Client: What stands out at this site on the target, a GIY-YIG domain-containing protein from a viral metagenome?

Consultant: A tryptophan on a strand, offering a broad ring for packing and an NH for hydrogen bonding. Every structure and outcome we discuss is a model's prediction, not a measurement.

Client: The target sequence is: MWNVYLLEDLDHKRTYVGATLDIHRRLLQHNGIQAGGARATSGREWSRVCHVTGFPHQKSALQFEWKWKNLSKKEVGKTALGRRIQALIVLLNLEQSTSKATDYKEYVDNLQVVWEDSRNVVDV

My starting nanobody, numbered sequentially, is: QVQLQESGGGLVQAGGSLRLSCAVSGITVSILNMYWYRQAPGKQRELVAIIIAGGLPFYADSAKGRFTISRDNTKNTVYLQMDNLKPEDTAVYYCNAQRGYDNYWGQGTQVTVSS

Folding the sequences together gives this model.
């Protein structure tokens, strides 16, 4: 099952959006515990803020990931995390991720945002 | 066994205020991620506000500055305070609770804002 996920570094300065079949292994890779991380995440410690699931196939997950990154660039806000979450809310309120994407209402499973316990604090 | 019951909807003039309540039974609200959605006639359902289990709130652009989501753990209830209401806020409002992959929905409460 494909997931689109959001990371934040420990300093609360940087965020990262990606897609994967295995969110647990992917986080280990980003944190340098296993090989195969990303240049953009190298040299920092990351926690997962949330992940989105319910995609019918890889293509729909990648379209969602791309749109999330694109919308994030347009957000104005105080923090990198705030801009990513605002973009996510905009994205979830669209009918489809991109003009060629399957409408969300046609998904067999509904899109679902799963918030992670490592980001379960008000003041961090 | 988990139940969500919305209340507080009604008819209000533009510029007015309403407070919606979502009373939760069968599970402690403090461990839930809580959402408010709305659906106007002929429109797709829209996410309005989120309060995650840690208490951090997030809002759709249409709600920012006018709506406030909050949680009262002693009453096991989530609220949506809606101020400066506009006719375009007219909708059925639904609360939604999530823990992990489990989802629970209320039946909705009608909010009607007259011009």

Would I50D+G54Y be a step backward?

Consultant: Yes, predicted binding worsens sharply, with no reliable pose. In the binder's CDR2, I50 packs against target I89, while G54 grazes target V121. Burying a charge or adding a bulky ring could each be responsible.

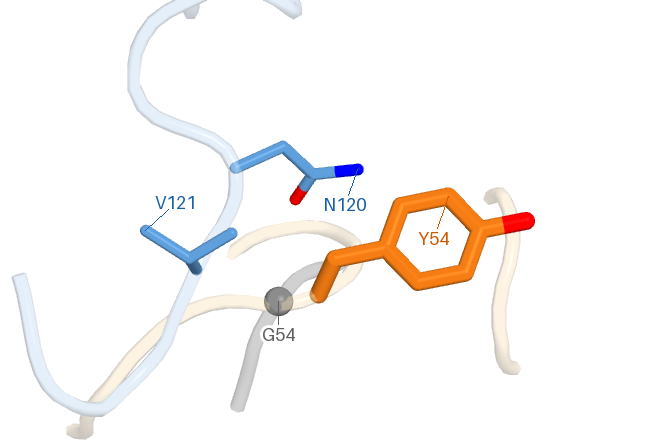
G54Y overlaid on the earlier pose near target N120 and V121, with the old side chain gray, the new orange and target residues blue. Dashes in these pictures mark polar contacts in a single prediction; the discussion ignores those that don't recur across predictions.

Client: Does Q98R represent an improvement?

Consultant: No, a large predicted regression. Q98 in CDR3 hydrogen-bonds to the backbone of target V113. The mutant has no dependable pose; perhaps arginine is too long to fit against that strand.

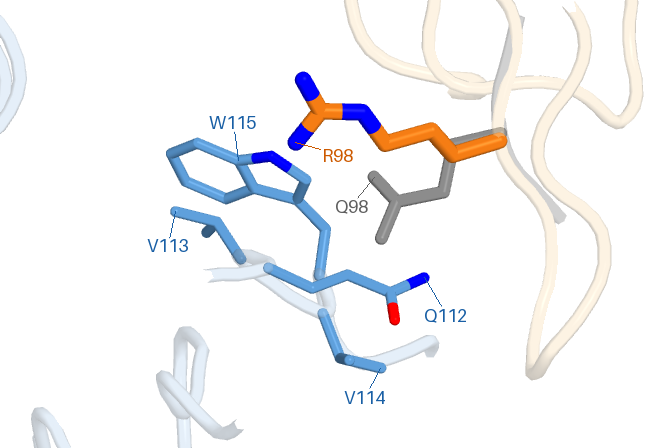
Q98R overlaid on the earlier pose beside target Q112 through W115.

Client: Should I prioritize F58V+G100R?

Consultant: No, expected binding falls steeply, and placement becomes uncertain. F58 in CDR2 rests on target I85, and G100 in CDR3 skims target Q112 and V114. Valine may lose packing, or arginine may crowd the strand.

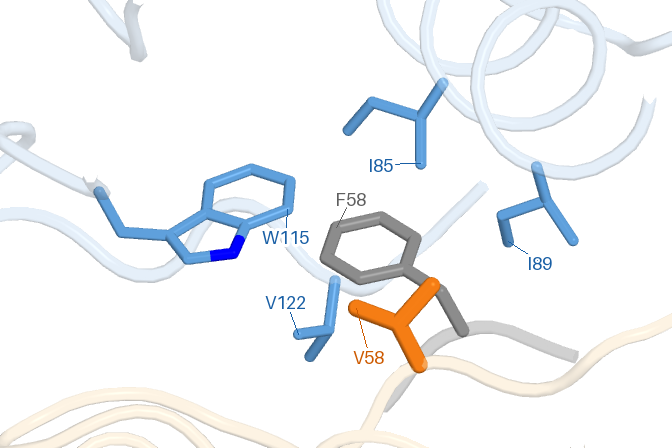
F58V with target I85, I89, W115 and V122.

Client: Predict the consequence of A53T+F58L for target engagement.

Consultant: Probably stronger engagement, making this the working design. Binder L58 keeps target I85 and adds the tryptophan, W115. In CDR2, A53 has no steady contact, whereas T53 brushes target D117 and N120. Binder I50 and K64 lose their packing on target I89 and Q86. Leucine may fit the hydrophobic patch better, but the credit belongs to the pair.

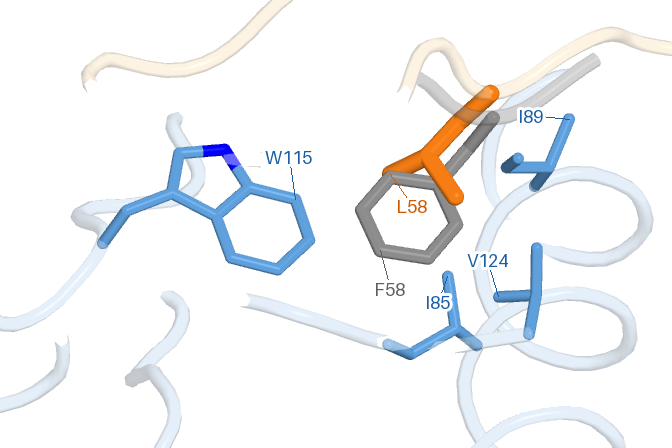
F58L with target I85, I89, W115 and V124.

Client: Would I52F+Q98R set the working design back?

Consultant: Yes, a long way in the prediction, with no trustworthy pose. I52 in CDR2 packs on target W115, where a ring might be cramped. But Q98R is already damaging alone, so I cannot judge I52F separately.

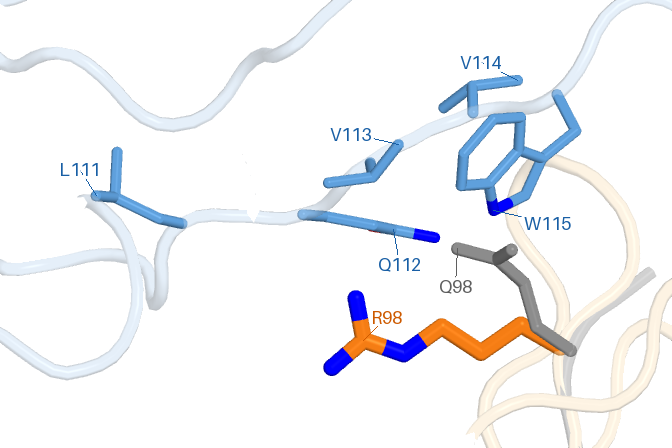
Q98R overlaid on the earlier pose beside target L111 through W115.

Client: Is Y59R an improvement?

Consultant: No, a severe computed regression that leaves the pose unresolved. Y59 in CDR2 bonds to target Q86 through its backbone, which arginine could also do, so the contacts don't explain this.

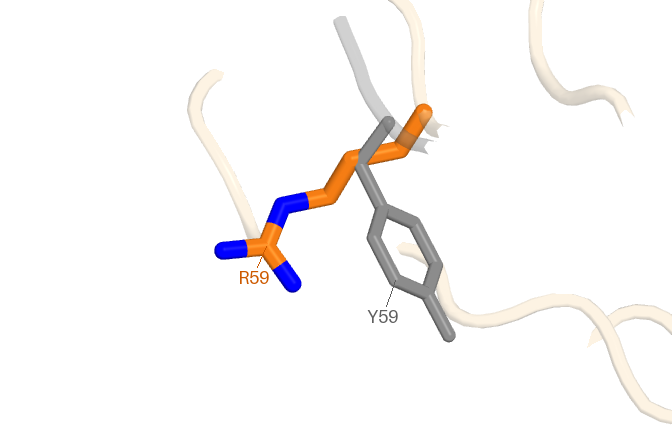
Y59R, with no target residue near enough to draw.

Client: Does G100T deserve priority?

Consultant: No, predicted binding drops heavily, and no convincing pose emerges. Binder G100 only grazes target Q112 and V114, so I suspect the loop needs glycine's small size or backbone freedom.

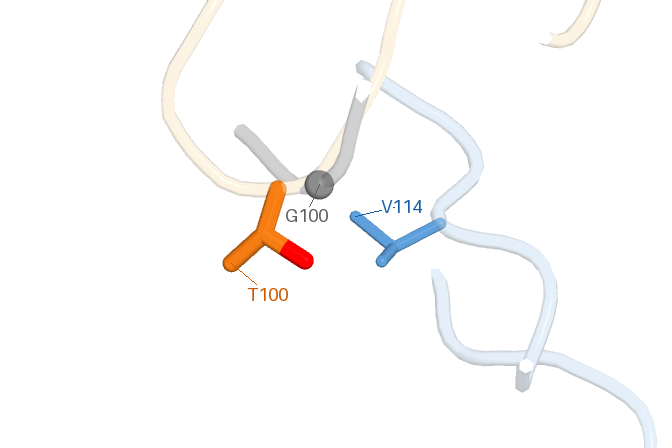
G100T overlaid on the earlier pose near target V114.

Client: What do you predict for N33D?

Consultant: Probably stronger engagement, so it joins the working design. This CDR1 position packs on target W115 before and after. Aspartate adds a negative charge with little change in shape, but the contacts don't reveal why that helps.

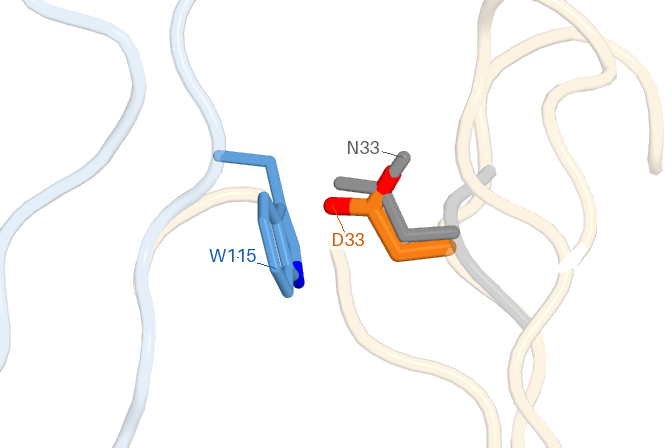
N33D beside target W115.

Client: Would N103L be a step backward?

Consultant: No, the prediction is more like standing still. In CDR3, asparagine's glancing touch on target Q112 becomes leucine packing, apparently worth little against this polar residue. The working design keeps N103.

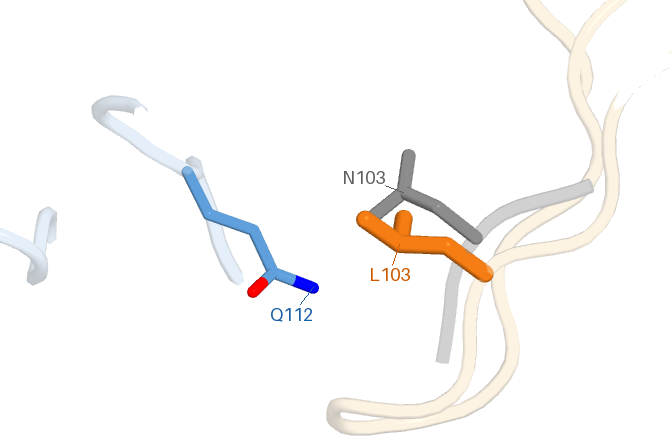
N103L beside target Q112.

Client: Does I52E+L58F improve binding?

Consultant: No, the model shows a major regression and cannot settle on a pose. Binder I52 and L58 both pack on target W115, and L58 also on I85. Putting a charge against that ring seems costly, though restoring phenylalanine may contribute.

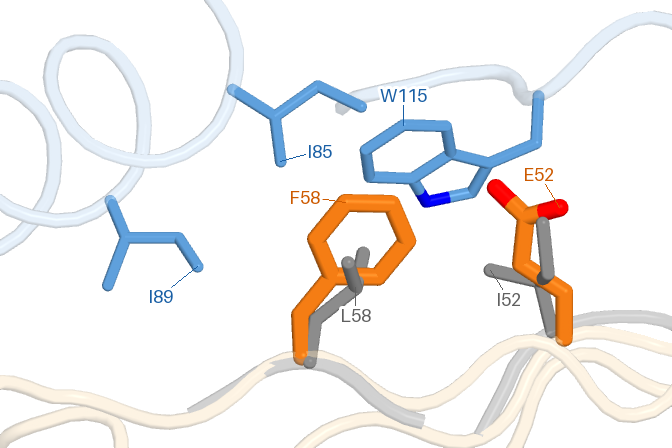
L58F and I52E overlaid on the earlier pose with target I85, I89 and W115.

Client: Should I put L58Y high on my list?

Consultant: No, expected binding falls a long way. Tyrosine keeps target I85 but trades W115 for I89, and the pose shifts. Binder G100 loses a backbone hydrogen bond to target Q112, and binder Y101 loses its packing on target T53. The larger ring may push the binder out of register.

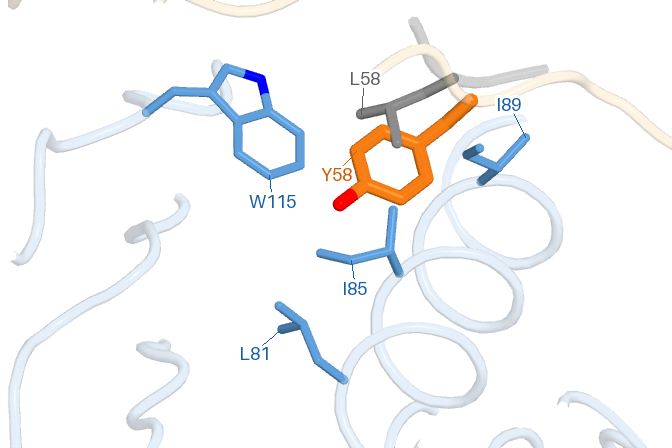
L58Y with target L81, I85, I89 and W115.

Client: Predict the effect of L58F+Y101D.

Consultant: Probably much weaker engagement, in a different pose. In the working design, Y101 of CDR3 hydrogen-bonds to target H51, packs on target T53 and V114, and bonds through its backbone to Q112. Aspartate merely brushes target D11, H12 and K13. Binder position 58 leaves target I85 and W115 for I89 and V113. Either substitution could drive the move.

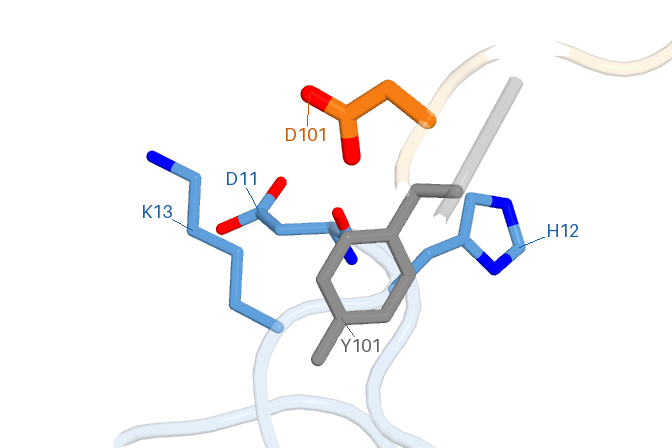
Y101D near target D11, H12 and K13, with the old binder overlaid on the new pose.

Client: Would Y101F be a step backward?

Consultant: Yes, predicted binding worsens greatly. Phenylalanine lacks only the hydroxyl, yet keeps no steady target contact. That suggests the hydrogen bond to target H51 holds the ring in place.

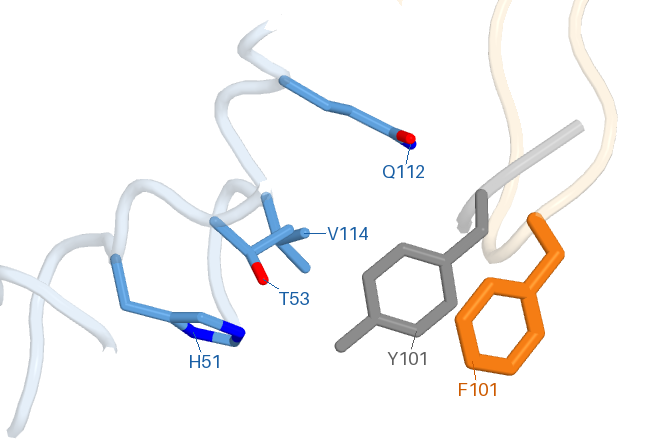
Y101F with target H51, T53, Q112 and V114.

Client: Does G100Q represent an improvement?

Consultant: No, a predicted regression. The backbone hydrogen bond to target Q112 survives, so the contacts don't account for it. As with threonine, a side chain here may strain the loop.

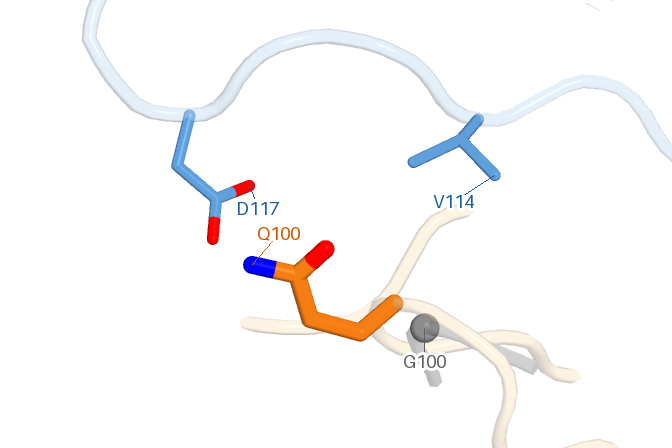
G100Q near target V114 and D117.

Client: Should I prioritize I52L?

Consultant: Yes, computed binding rises, and it enters the working design. Leucine keeps target W115 and adds S118 and V121. Binder D33 and T53 gain hydrogen bonds to target S118, and that threonine also bonds to the backbone of target R119. Moving the branch point outward may let the loops seat more snugly.

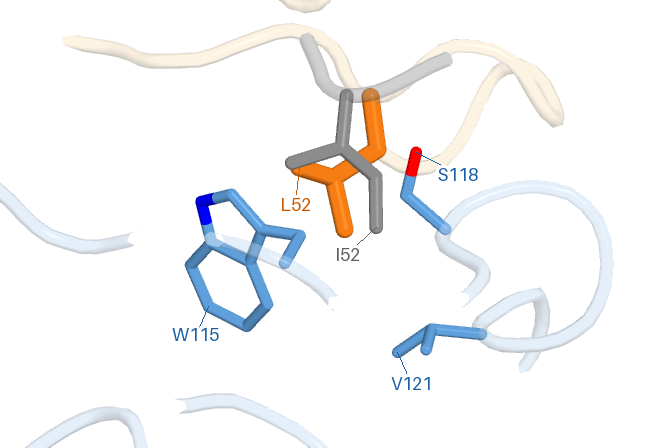
I52L with target W115, S118 and V121.

Client: What do you predict for Y35S+L58A?

Consultant: Probably far weaker engagement, with a shifted pose. Y35 in CDR1 hydrogen-bonds to target W115; serine makes no lasting contact. Alanine at 58 touches target I85 and Q86 but loses W115. Binder D33 swaps its bond to target S118 for a salt bridge with R119, binder I50 gains packing on target I89 and W115, and framework Q44 loses its bonds to the target's N93 and L94 backbone. The gains apparently cannot offset shrinking two tryptophan partners at once.

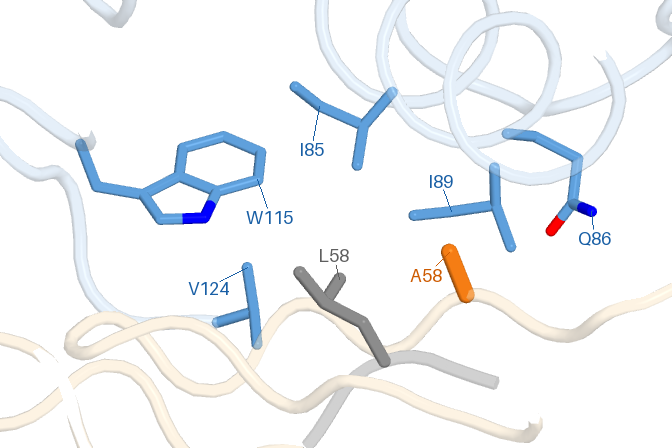
L58A with target I85, Q86, I89, W115 and V124.

Client: Would T53Q be a step backward?

Consultant: No, predicted binding holds about level. Glutamine packs on target S118 and R119 where threonine hydrogen-bonds, and binder Q98 loses a bond to target Q112. Packing may compensate. The working design keeps threonine.

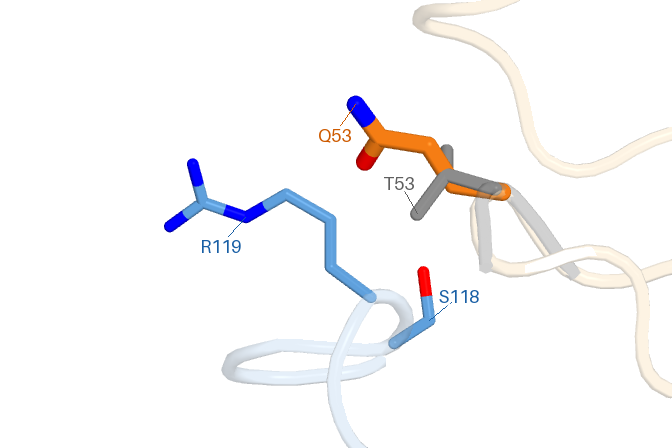
T53Q beside target S118 and R119.

Client: Which design comes out best overall?

Consultant: N33D+I52L+A53T+F58L, predicted to bind far better than the start, with a confidently modelled interface: QVQLQESGGGLVQAGGSLRLSCAVSGITVSILDMYWYRQAPGKQRELVAIILTGGLPLYADSAKGRFTISRDNTKNTVYLQMDNLKPEDTAVYYCNAQRGYDNYWGQGTQVTVSS

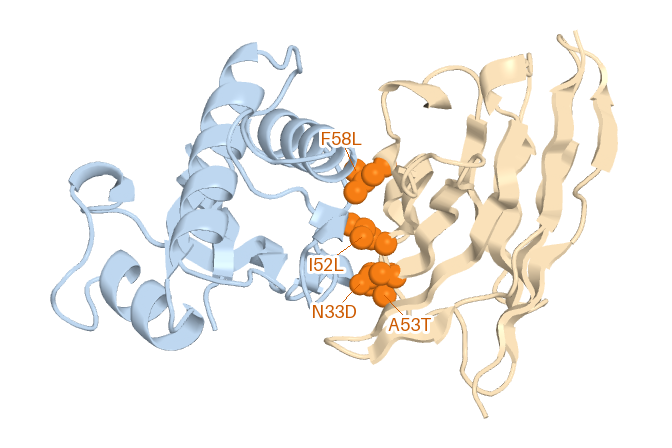
The final complex, with the target pale blue, the binder pale orange and side chains differing from the start as orange spheres.

Client: So what does this target want from a binder?

Consultant: The predictions favor surrounding target W115 with binder leucines at 52 and 58, aspartate at 33 and a hydrogen-bonding tyrosine at 35. Binder L58, L47 and L56 cover nearby hydrophobic residues: target I85, I89 and the V121, V122 and V124 group, respectively.

Polar contacts border this core. Binder Y101 needs its hydroxyl, apparently for target H51, and Q98 meets target Q112. Binder Y59, D61 and K64 bond to target Q86, while Q44 bonds to the backbone of target N93 and L94. Binder position 53 accepts threonine or glutamine, and 103 asparagine or leucine.

The predictions argue against replacing binder G100, or placing arginine at 59 or 98, tyrosine at 58 or phenylalanine at 101. Acidic residues at 50 or 52 also look risky, though they appear only in paired substitutions.